Target, a ricin B lectin domain-containing protein from Actinomycetes (possibly a single domain of it): MPAPQASKGASTITGSGGKCLAAGPVTLYGGTALQLYDCDGSASQNWSVASDGSLRSRGECMDVRDAGTVNGSQVQLFSCNTTPAQHWTYTSRRELVNPQSGRCLDADRLEIWDCTGGTDQKWTLPSP

Starting binder, a nanobody of 112 residues: EVQLVESGGGLVQAGGSLRLSCVASGITLRDSYLAWYRQPPGNERDWVATIIEEKAYYADSVKGRFTVSRDNAKNTLYLQMNSLEPEDTATYYCWDNRGKIWGQGTLVTVSS

The predicted pose of the binder on its target:
């Protein structure tokens, strides 16, 4: 069987404007920056949802930098470490919430922020 | 007006139990993401537990001892605290992410 073909939504996290969450190529000391780009099928936009509540790309985990809990704490890709900074829950309102902070992933600056219900905080995870 | 009112704190011996309540008015707790935090004397507020929809999350220090739950009919959030230890001594606050408000807190003192 050939490997599953990537399609919009198959292995992607999509957010504001229908764009895809991408990791890199910029790697900062301690973590890799995230941004939204047009969906292009690249490995930088390949995400999986793990049963432990982590969101993974290329063997690393979506992470709130420095385990921040306040508005404006930056979200990055970082080595998986099983801490609450890497735990995310997807809600019926299409939010990605970090339970430790009670805050939502926000597309504007790829940070956690108070959950507003706005379109910058709506996400679509890989679907079956 | 939106308010969160914590109650149920008090003095308890180590190994004991307490149940804290947080009664909300002006918001519907079913629609809210709610958390308990605590502030030990002389320290910053620490996360304790969060309930989002039907799922509960806990800090490692309380996992297995504390249970967060919600009674939507009474618009009340609970924290059941078992096997209490002196390091659990703190003022406990409930917090509502959607309304961005805190309660006034309820003091729990655990004596050895």
């Amino acid at each position: 069987m050939p490997a599953p073909q990537a399609s919009k939504g198959a292995s992607t996290i999509t957010g504001s404007g229908g764009k895809c969450l991408a990791a890199g190529p910029v790697t900062l000391y301690g973590g890799t920056a995230l941004q939204l780009y047009d969906c292009d099928g690249s490995a930088s936009q390949n995400w999986s949802v793990a049963s432990d509540g982590s969101l993974r790309s290329r063997g690393e985990c979506m992470d709130v930098r420095d385990a921040g809990t306040v508005n404006g704490s930056q979200v990055q890709l970082f080595s998986c470490n099983t801490t609450p900074a890497q735990h995310w829950t997807y809600t019926s309102r299409r939010e990605l919430v970090n339970p430790q902070s009670g805050r939502c992933l926000d597309a504007d600056r790829l940070e956690i922020w108070d959950c507003t219900g706005g379109t910058d905080q709506k996400w679509t995870l890989p679907s079956p | 007006e939106v308010q969160l009112v914590e109650s149920g704190g008090g003095l308890v011996q180590a190994g004991g139990s307490l149940r804290l309540s947080c009664v909300a008015s002006g918001i519907t707790l079913r629609d809210s993401y709610l958390a308990w935090y605590r502030q030990p004397p002389g320290n910053e507020r620490d996360w304790v537990a969060t309930i989002i929809e039907e799922k509960a999350y806990y800090a490692d220090s309380v996992k297995g001892r504390f249970t967060v739950s919600r009674d939507n009919a009474k618009n009340t959030l609970y924290l059941q605290m078992n096997s209490l230890e002196p390091e659990d001594t703190a003022t406990y606050y409930c917090w509502d992410n959607r309304g961005k408000i805190w309660g006034q807190g309820t003091l729990v003192t655990v004596s050895s």

The site centred on the target's strand residues T89, T91, E95 and V97, bordered by loops carrying S92, R93, P99, Q100, D114 and C115. The nanobody met it with all three CDR loops and part of its framework. Residues are numbered sequentially along each chain, not by an antibody scheme.

All structures and outcomes here were computed, with no measured affinities behind them. Each mutant was made from and compared with the parent, the best design up to that point.

## Mutant 1: position 98

The mutation was R to N at position 98, in CDR3. The arginine had formed a salt bridge with target E95 while lying near the like-charged target R93. The prediction was that this weakened binding. The mutant could not be placed reliably on the target, so the lost charge pair was only a possible cause.

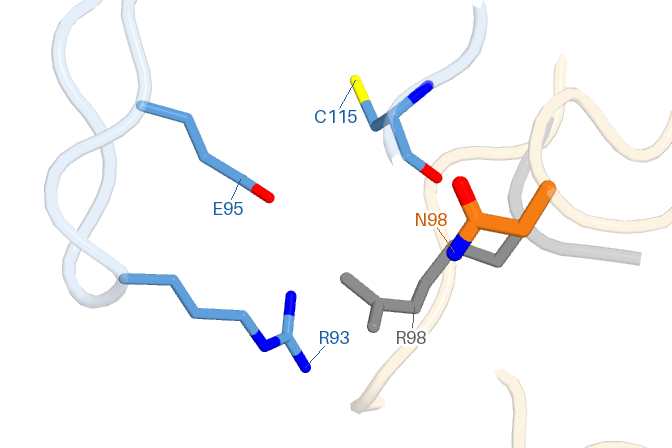
R to N at position 98, overlaid on the parent's pose near target R93, E95 and C115, with the old side chain gray, the new one orange and target residues blue. These views use one predicted model apiece and draw its polar contacts as dashes; the discussion ignores those that don't recur across predictions.

## Mutant 2: position 57

In CDR2, Y to F at position 57 removed a hydroxyl. The tyrosine had rested against target H87, T89 and P99 and hydrogen-bonded to T89. With this mutation, the modelled binder gripped the target better, and it became the parent. Phenylalanine still covered T89 and P99, suggesting that the ring mattered more than the hydrogen bond, which may not have repaid the cost of shedding water.

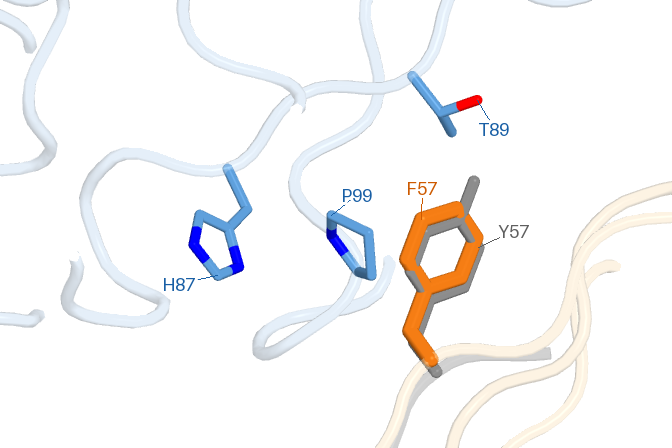
Y to F at position 57, with target H87, T89 and P99.

## Mutant 3: position 53

E to L at position 53 replaced a CDR2 glutamate that touched target T91 and S92 and hydrogen-bonded to both the backbone and side chain of S92. Recognition was predicted to deteriorate sharply. No dependable pose emerged, but leucine cannot accept those hydrogen bonds, which probably contributed.

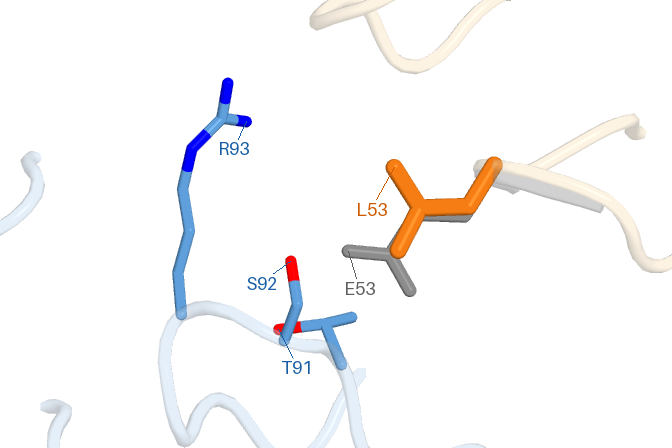
E to L at position 53, overlaid on the parent's pose near target T91, S92 and R93.

## Mutant 4: position 57

F to L at position 57 exchanged the ring lying on target T89 and P99 for a branched chain. This greatly impaired computed binding. Leucine touched target H87 and P99 but lost T89, while binder N97 gained contact with target G102. Hydrophobicity alone seemed insufficient without a broad, flat face.

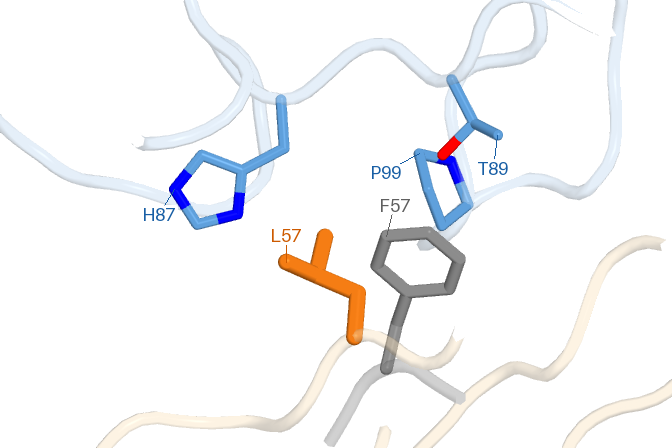
F to L at position 57, with target H87, T89 and P99.

## Mutant 5: position 33

Y to W at position 33 enlarged a CDR1 residue that nestled among target T91, E95, V97 and C115 and hydrogen-bonded to E95. For this mutant, expected binding fell steeply. Tryptophan kept those neighbours and added target C104, but lost the hydrogen bond. Extra surface apparently could not replace a well-placed hydroxyl.

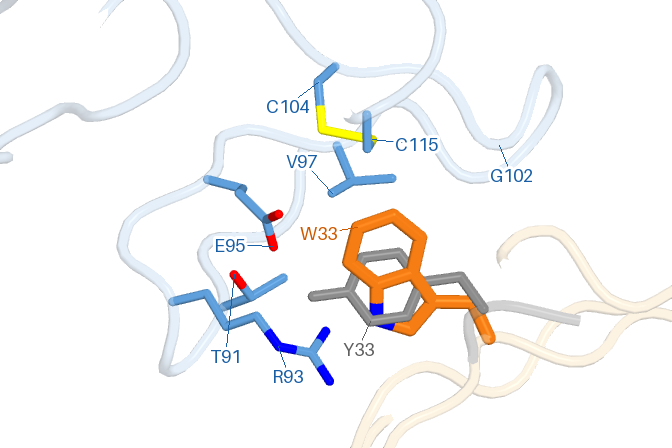
Y to W at position 33, among target residues including T91, E95, V97, C104 and C115.

## Mutant 6: position 50

T to E at position 50 altered a CDR2 threonine that leaned on target P99 and hydrogen-bonded to its backbone. The prediction was for much weaker binding. The mutant's placement was uncertain, though a longer, charged side chain would plausibly fit poorly against a backbone carbonyl that needs a donor.

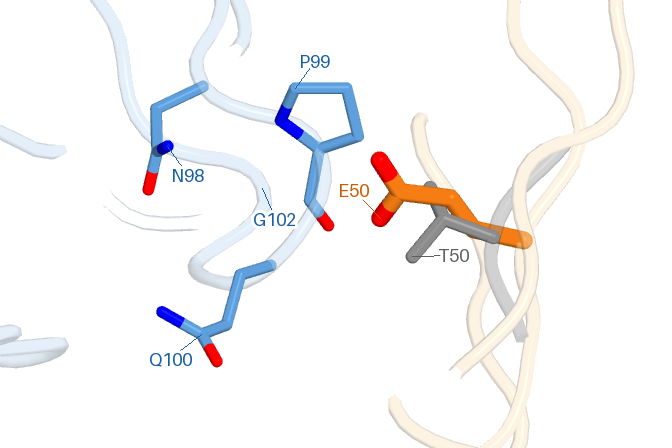
T to E at position 50, overlaid on the parent's pose near target N98, P99, Q100 and G102.

## Mutant 7: position 31

D to S at position 31 changed a CDR1 aspartate that held target R93 through a salt bridge and a backbone hydrogen bond. With serine, the modelled grip was worse. It only grazed R93, and binder K100 lost contact with target D114. The negative charge had probably helped to secure the arginine.

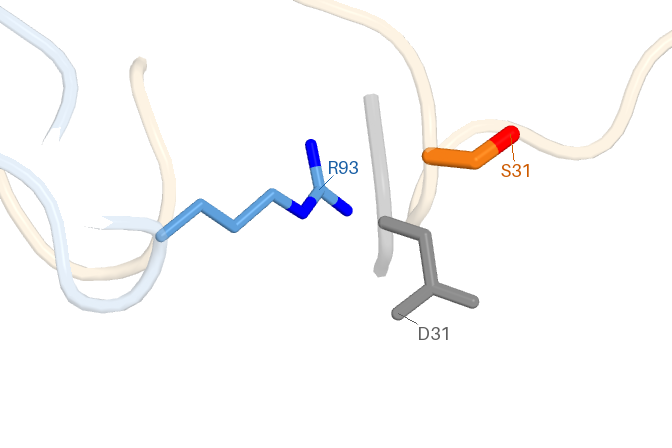
D to S at position 31, with target R93.

## Mutant 8: position 28

T to S at position 28 removed a methyl group from a CDR1 residue with no consistent target contact. Recognition was predicted to improve greatly, and this mutant became the parent. Serine stayed clear of the target too, so the contacts did not explain the gain. An effect on loop shape was conceivable but unproven.

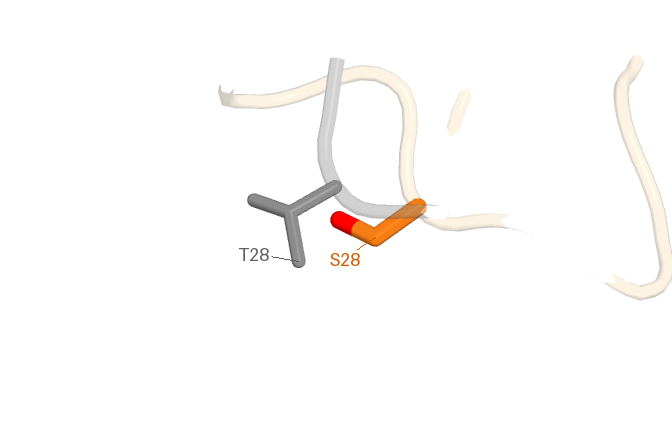
T to S at position 28, with no target residue near enough to draw.

## Mutant 9: position 52

I to G at position 52 deleted a CDR2 side chain lodged against target T89, V97 and P99. This severely impaired computed binding. No trustworthy pose was found, but glycine would be expected to leave a gap over this largely nonpolar patch and loosen the loop.

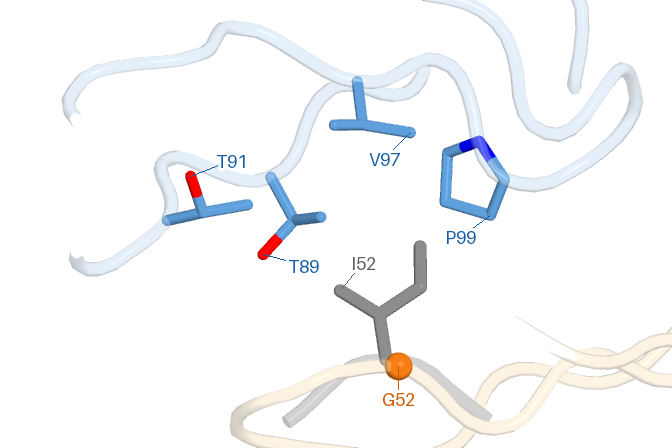
I to G at position 52, overlaid on the parent's pose near target T89, T91, V97 and P99.

## Mutant 10: position 55

K to W at position 55 replaced a CDR2 lysine that only brushed target T89 and Y90. For this mutant, expected binding deteriorated markedly. Tryptophan made the same faint contacts, which left the loss unexplained. A flexible, charged side chain may simply have suited this peripheral position better.

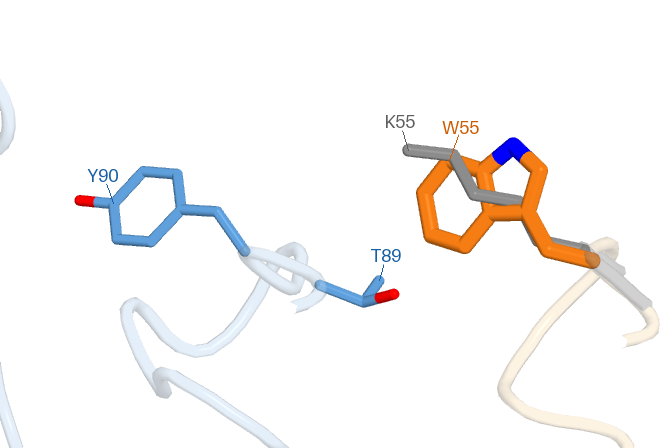
K to W at position 55, with target T89 and Y90.

## Mutant 11: position 33

Y to F at position 33 took the hydroxyl from a tyrosine that hydrogen-bonded to target E95 and touched E95, V97 and C115. The prediction was that binding weakened. Phenylalanine met target T91, V97 and C115 but no longer engaged E95. Both replacement rings had lost that hydrogen bond, suggesting that the carboxylate needed its donor.

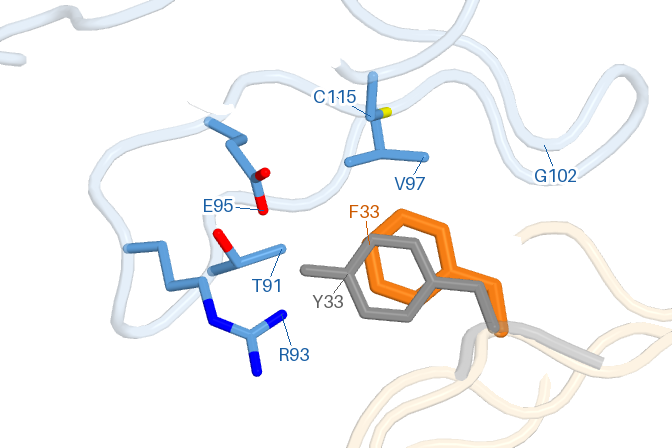
Y to F at position 33, among target residues including T91, E95, V97 and C115.

## Mutant 12: position 57

F to N at position 57 put a small amide in place of the ring covering target T89 and P99. With it, the modelled binder gripped far less well. Asparagine kept P99 and hydrogen-bonded to target H87 but, like leucine, lost T89. Spanning T89 and P99 appeared to require an aromatic ring.

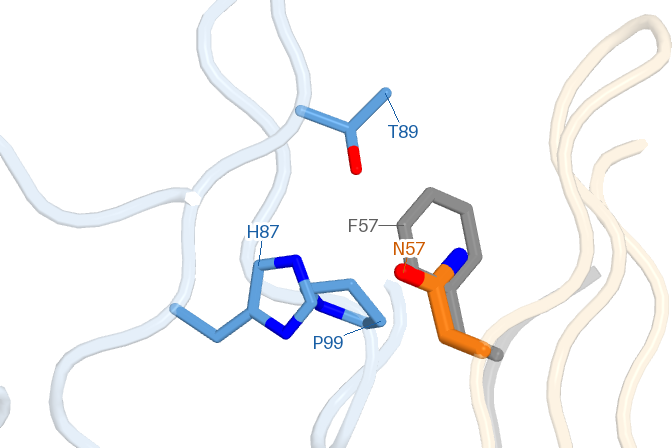
F to N at position 57, with target H87, T89 and P99.

## Mutant 13: position 97

N to K at position 97 lengthened a CDR3 residue that lightly touched target G102 and C115. Recognition was predicted to suffer badly. Lysine formed a salt bridge with target D114 but pressed against target G102 and the positive R103. Binder W95 lost G102, binder K100 lost D114, and binder R98 came near target R93. Repulsion and displaced contacts probably outweighed the new bridge.

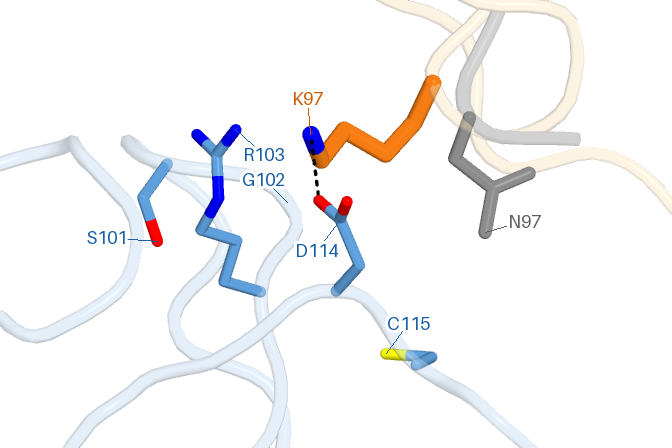
N to K at position 97, among target residues including G102, R103, D114 and C115.

## Mutant 14: position 31

D to F at position 31 substituted a ring for the aspartate paired with target R93. This impaired computed binding. Phenylalanine, like serine, scarcely reached R93, with both the salt bridge and the backbone hydrogen bond gone. Two very different neutral residues thus pointed to a need for the charge.

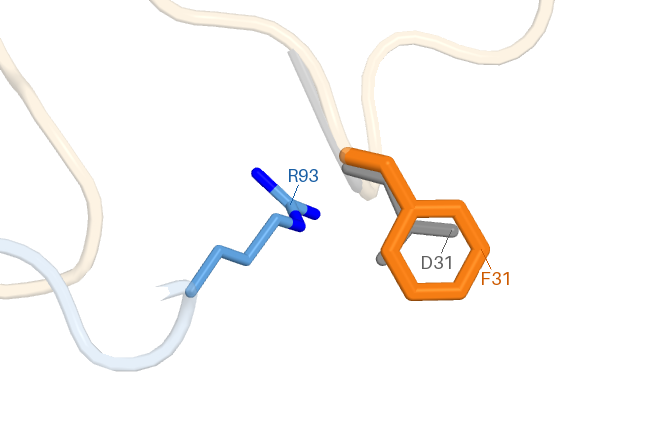
D to F at position 31, with target R93.

## Mutant 15: position 95

W to F at position 95 shrank the CDR3 ring that sat against target G102. For this mutant, expected binding declined. Phenylalanine made no lasting target contact, and binder Y33 lost target C115. Binder N97 now touched G102, and binder R98 met the like-charged target R93. Tryptophan's greater reach had probably helped to seat the loop.

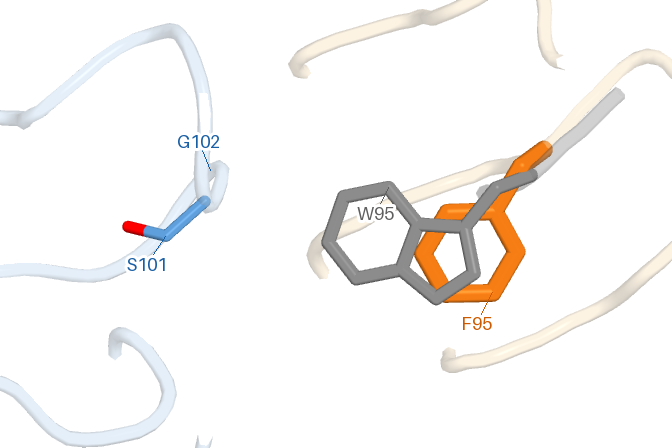
W to F at position 95, with target S101 and G102.

## Mutant 16: position 53

E to Q at position 53 neutralised the glutamate that touched target T91 and hydrogen-bonded to target S92, while preserving its size. The prediction was for far weaker binding. As with leucine, the pose remained unresolved. Together the two mutants suggested that the carboxylate itself mattered, perhaps as a stronger acceptor than an amide.

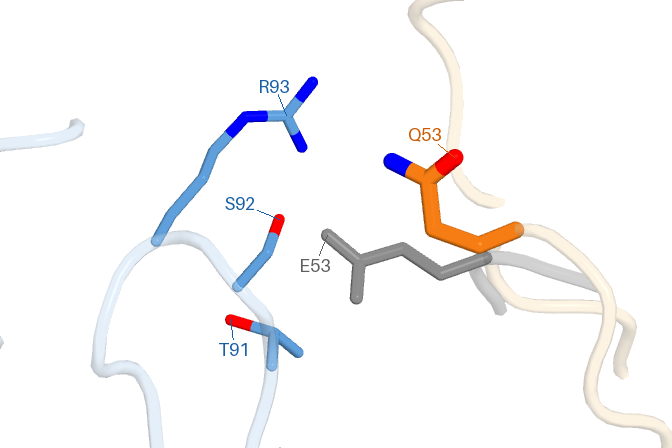
E to Q at position 53, overlaid on the parent's pose near target T91, S92 and R93.

## Mutant 17: position 50

T to S at position 50 trimmed the threonine that touched target P99 and bonded to its backbone. With serine, the modelled grip loosened. Both interactions survived, while binder W95 lost target G102 and binder N97 gained a hydrogen bond to its backbone. The local contacts offered no clear explanation, although threonine's methyl may have steadied the fit.

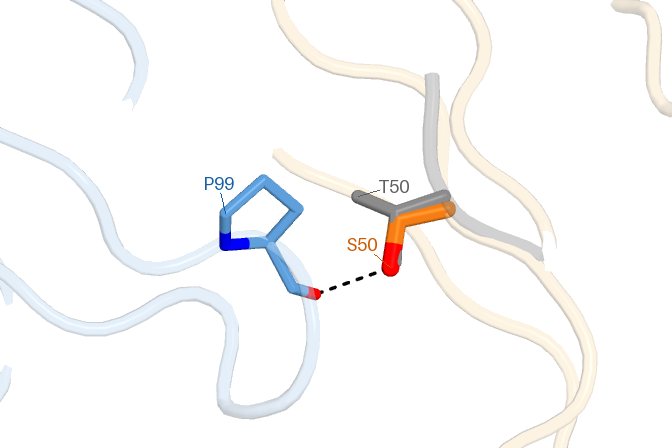
T to S at position 50, with target P99.

## Mutant 18: position 55

K to F at position 55 replaced the lysine skimming target T89 and Y90. Recognition was predicted to deteriorate greatly. Phenylalanine found no stable target contact, though binder N97 gained a hydrogen bond to the backbone of target G102. As with tryptophan, the contacts did not account for the loss.

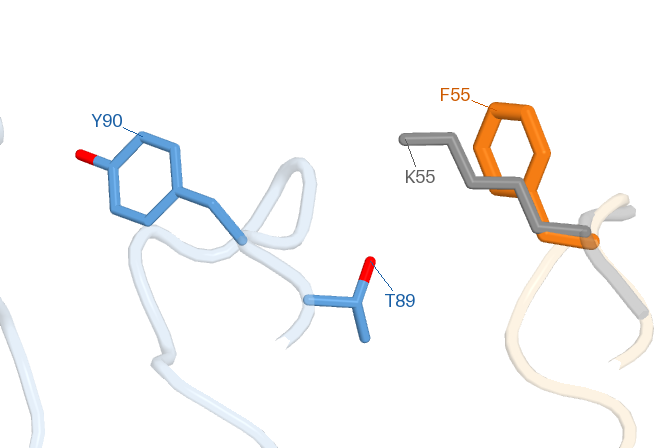
K to F at position 55, with target T89 and Y90.

## What the predictions favored

The best design overall was mutant 8, which carried Y to F at position 57 and T to S at position 28. It had a confidently modelled interface and was predicted to bind far better than the starting nanobody.

Final sequence: EVQLVESGGGLVQAGGSLRLSCVASGISLRDSYLAWYRQPPGNERDWVATIIEEKAFYADSVKGRFTVSRDNAKNTLYLQMNSLEPEDTATYYCWDNRGKIWGQGTLVTVSS

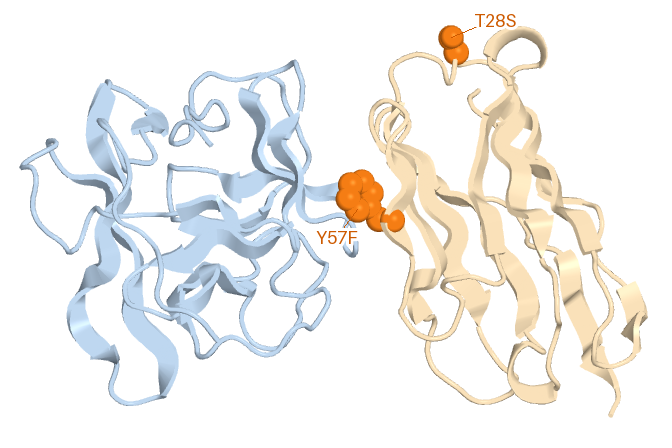
The final complex, with the target pale blue, the binder pale orange and the side chains that differ from the start as orange spheres.

The predictions favored nonpolar cover for target T89, V97 and P99, supplied by binder I52 and an aromatic ring at 57, preferably phenylalanine. Around this patch they favored specific polar partners: binder D31 for target R93, Y33 for target E95, E53 for target S92 and T50 for the backbone of target P99. Binder W95 was preferred against target G102, arginine over asparagine at 98 and, for unclear reasons, serine at 28. Binder Y37, W47 and K100 also met the target but were never varied.

The changes to avoid were neutralising the acids at 31 and 53, losing the hydroxyl at 33, shrinking 52 or 95, resizing 50, removing the ring at 57, placing aromatics at 55 and extending a positive charge from 97 toward target R103.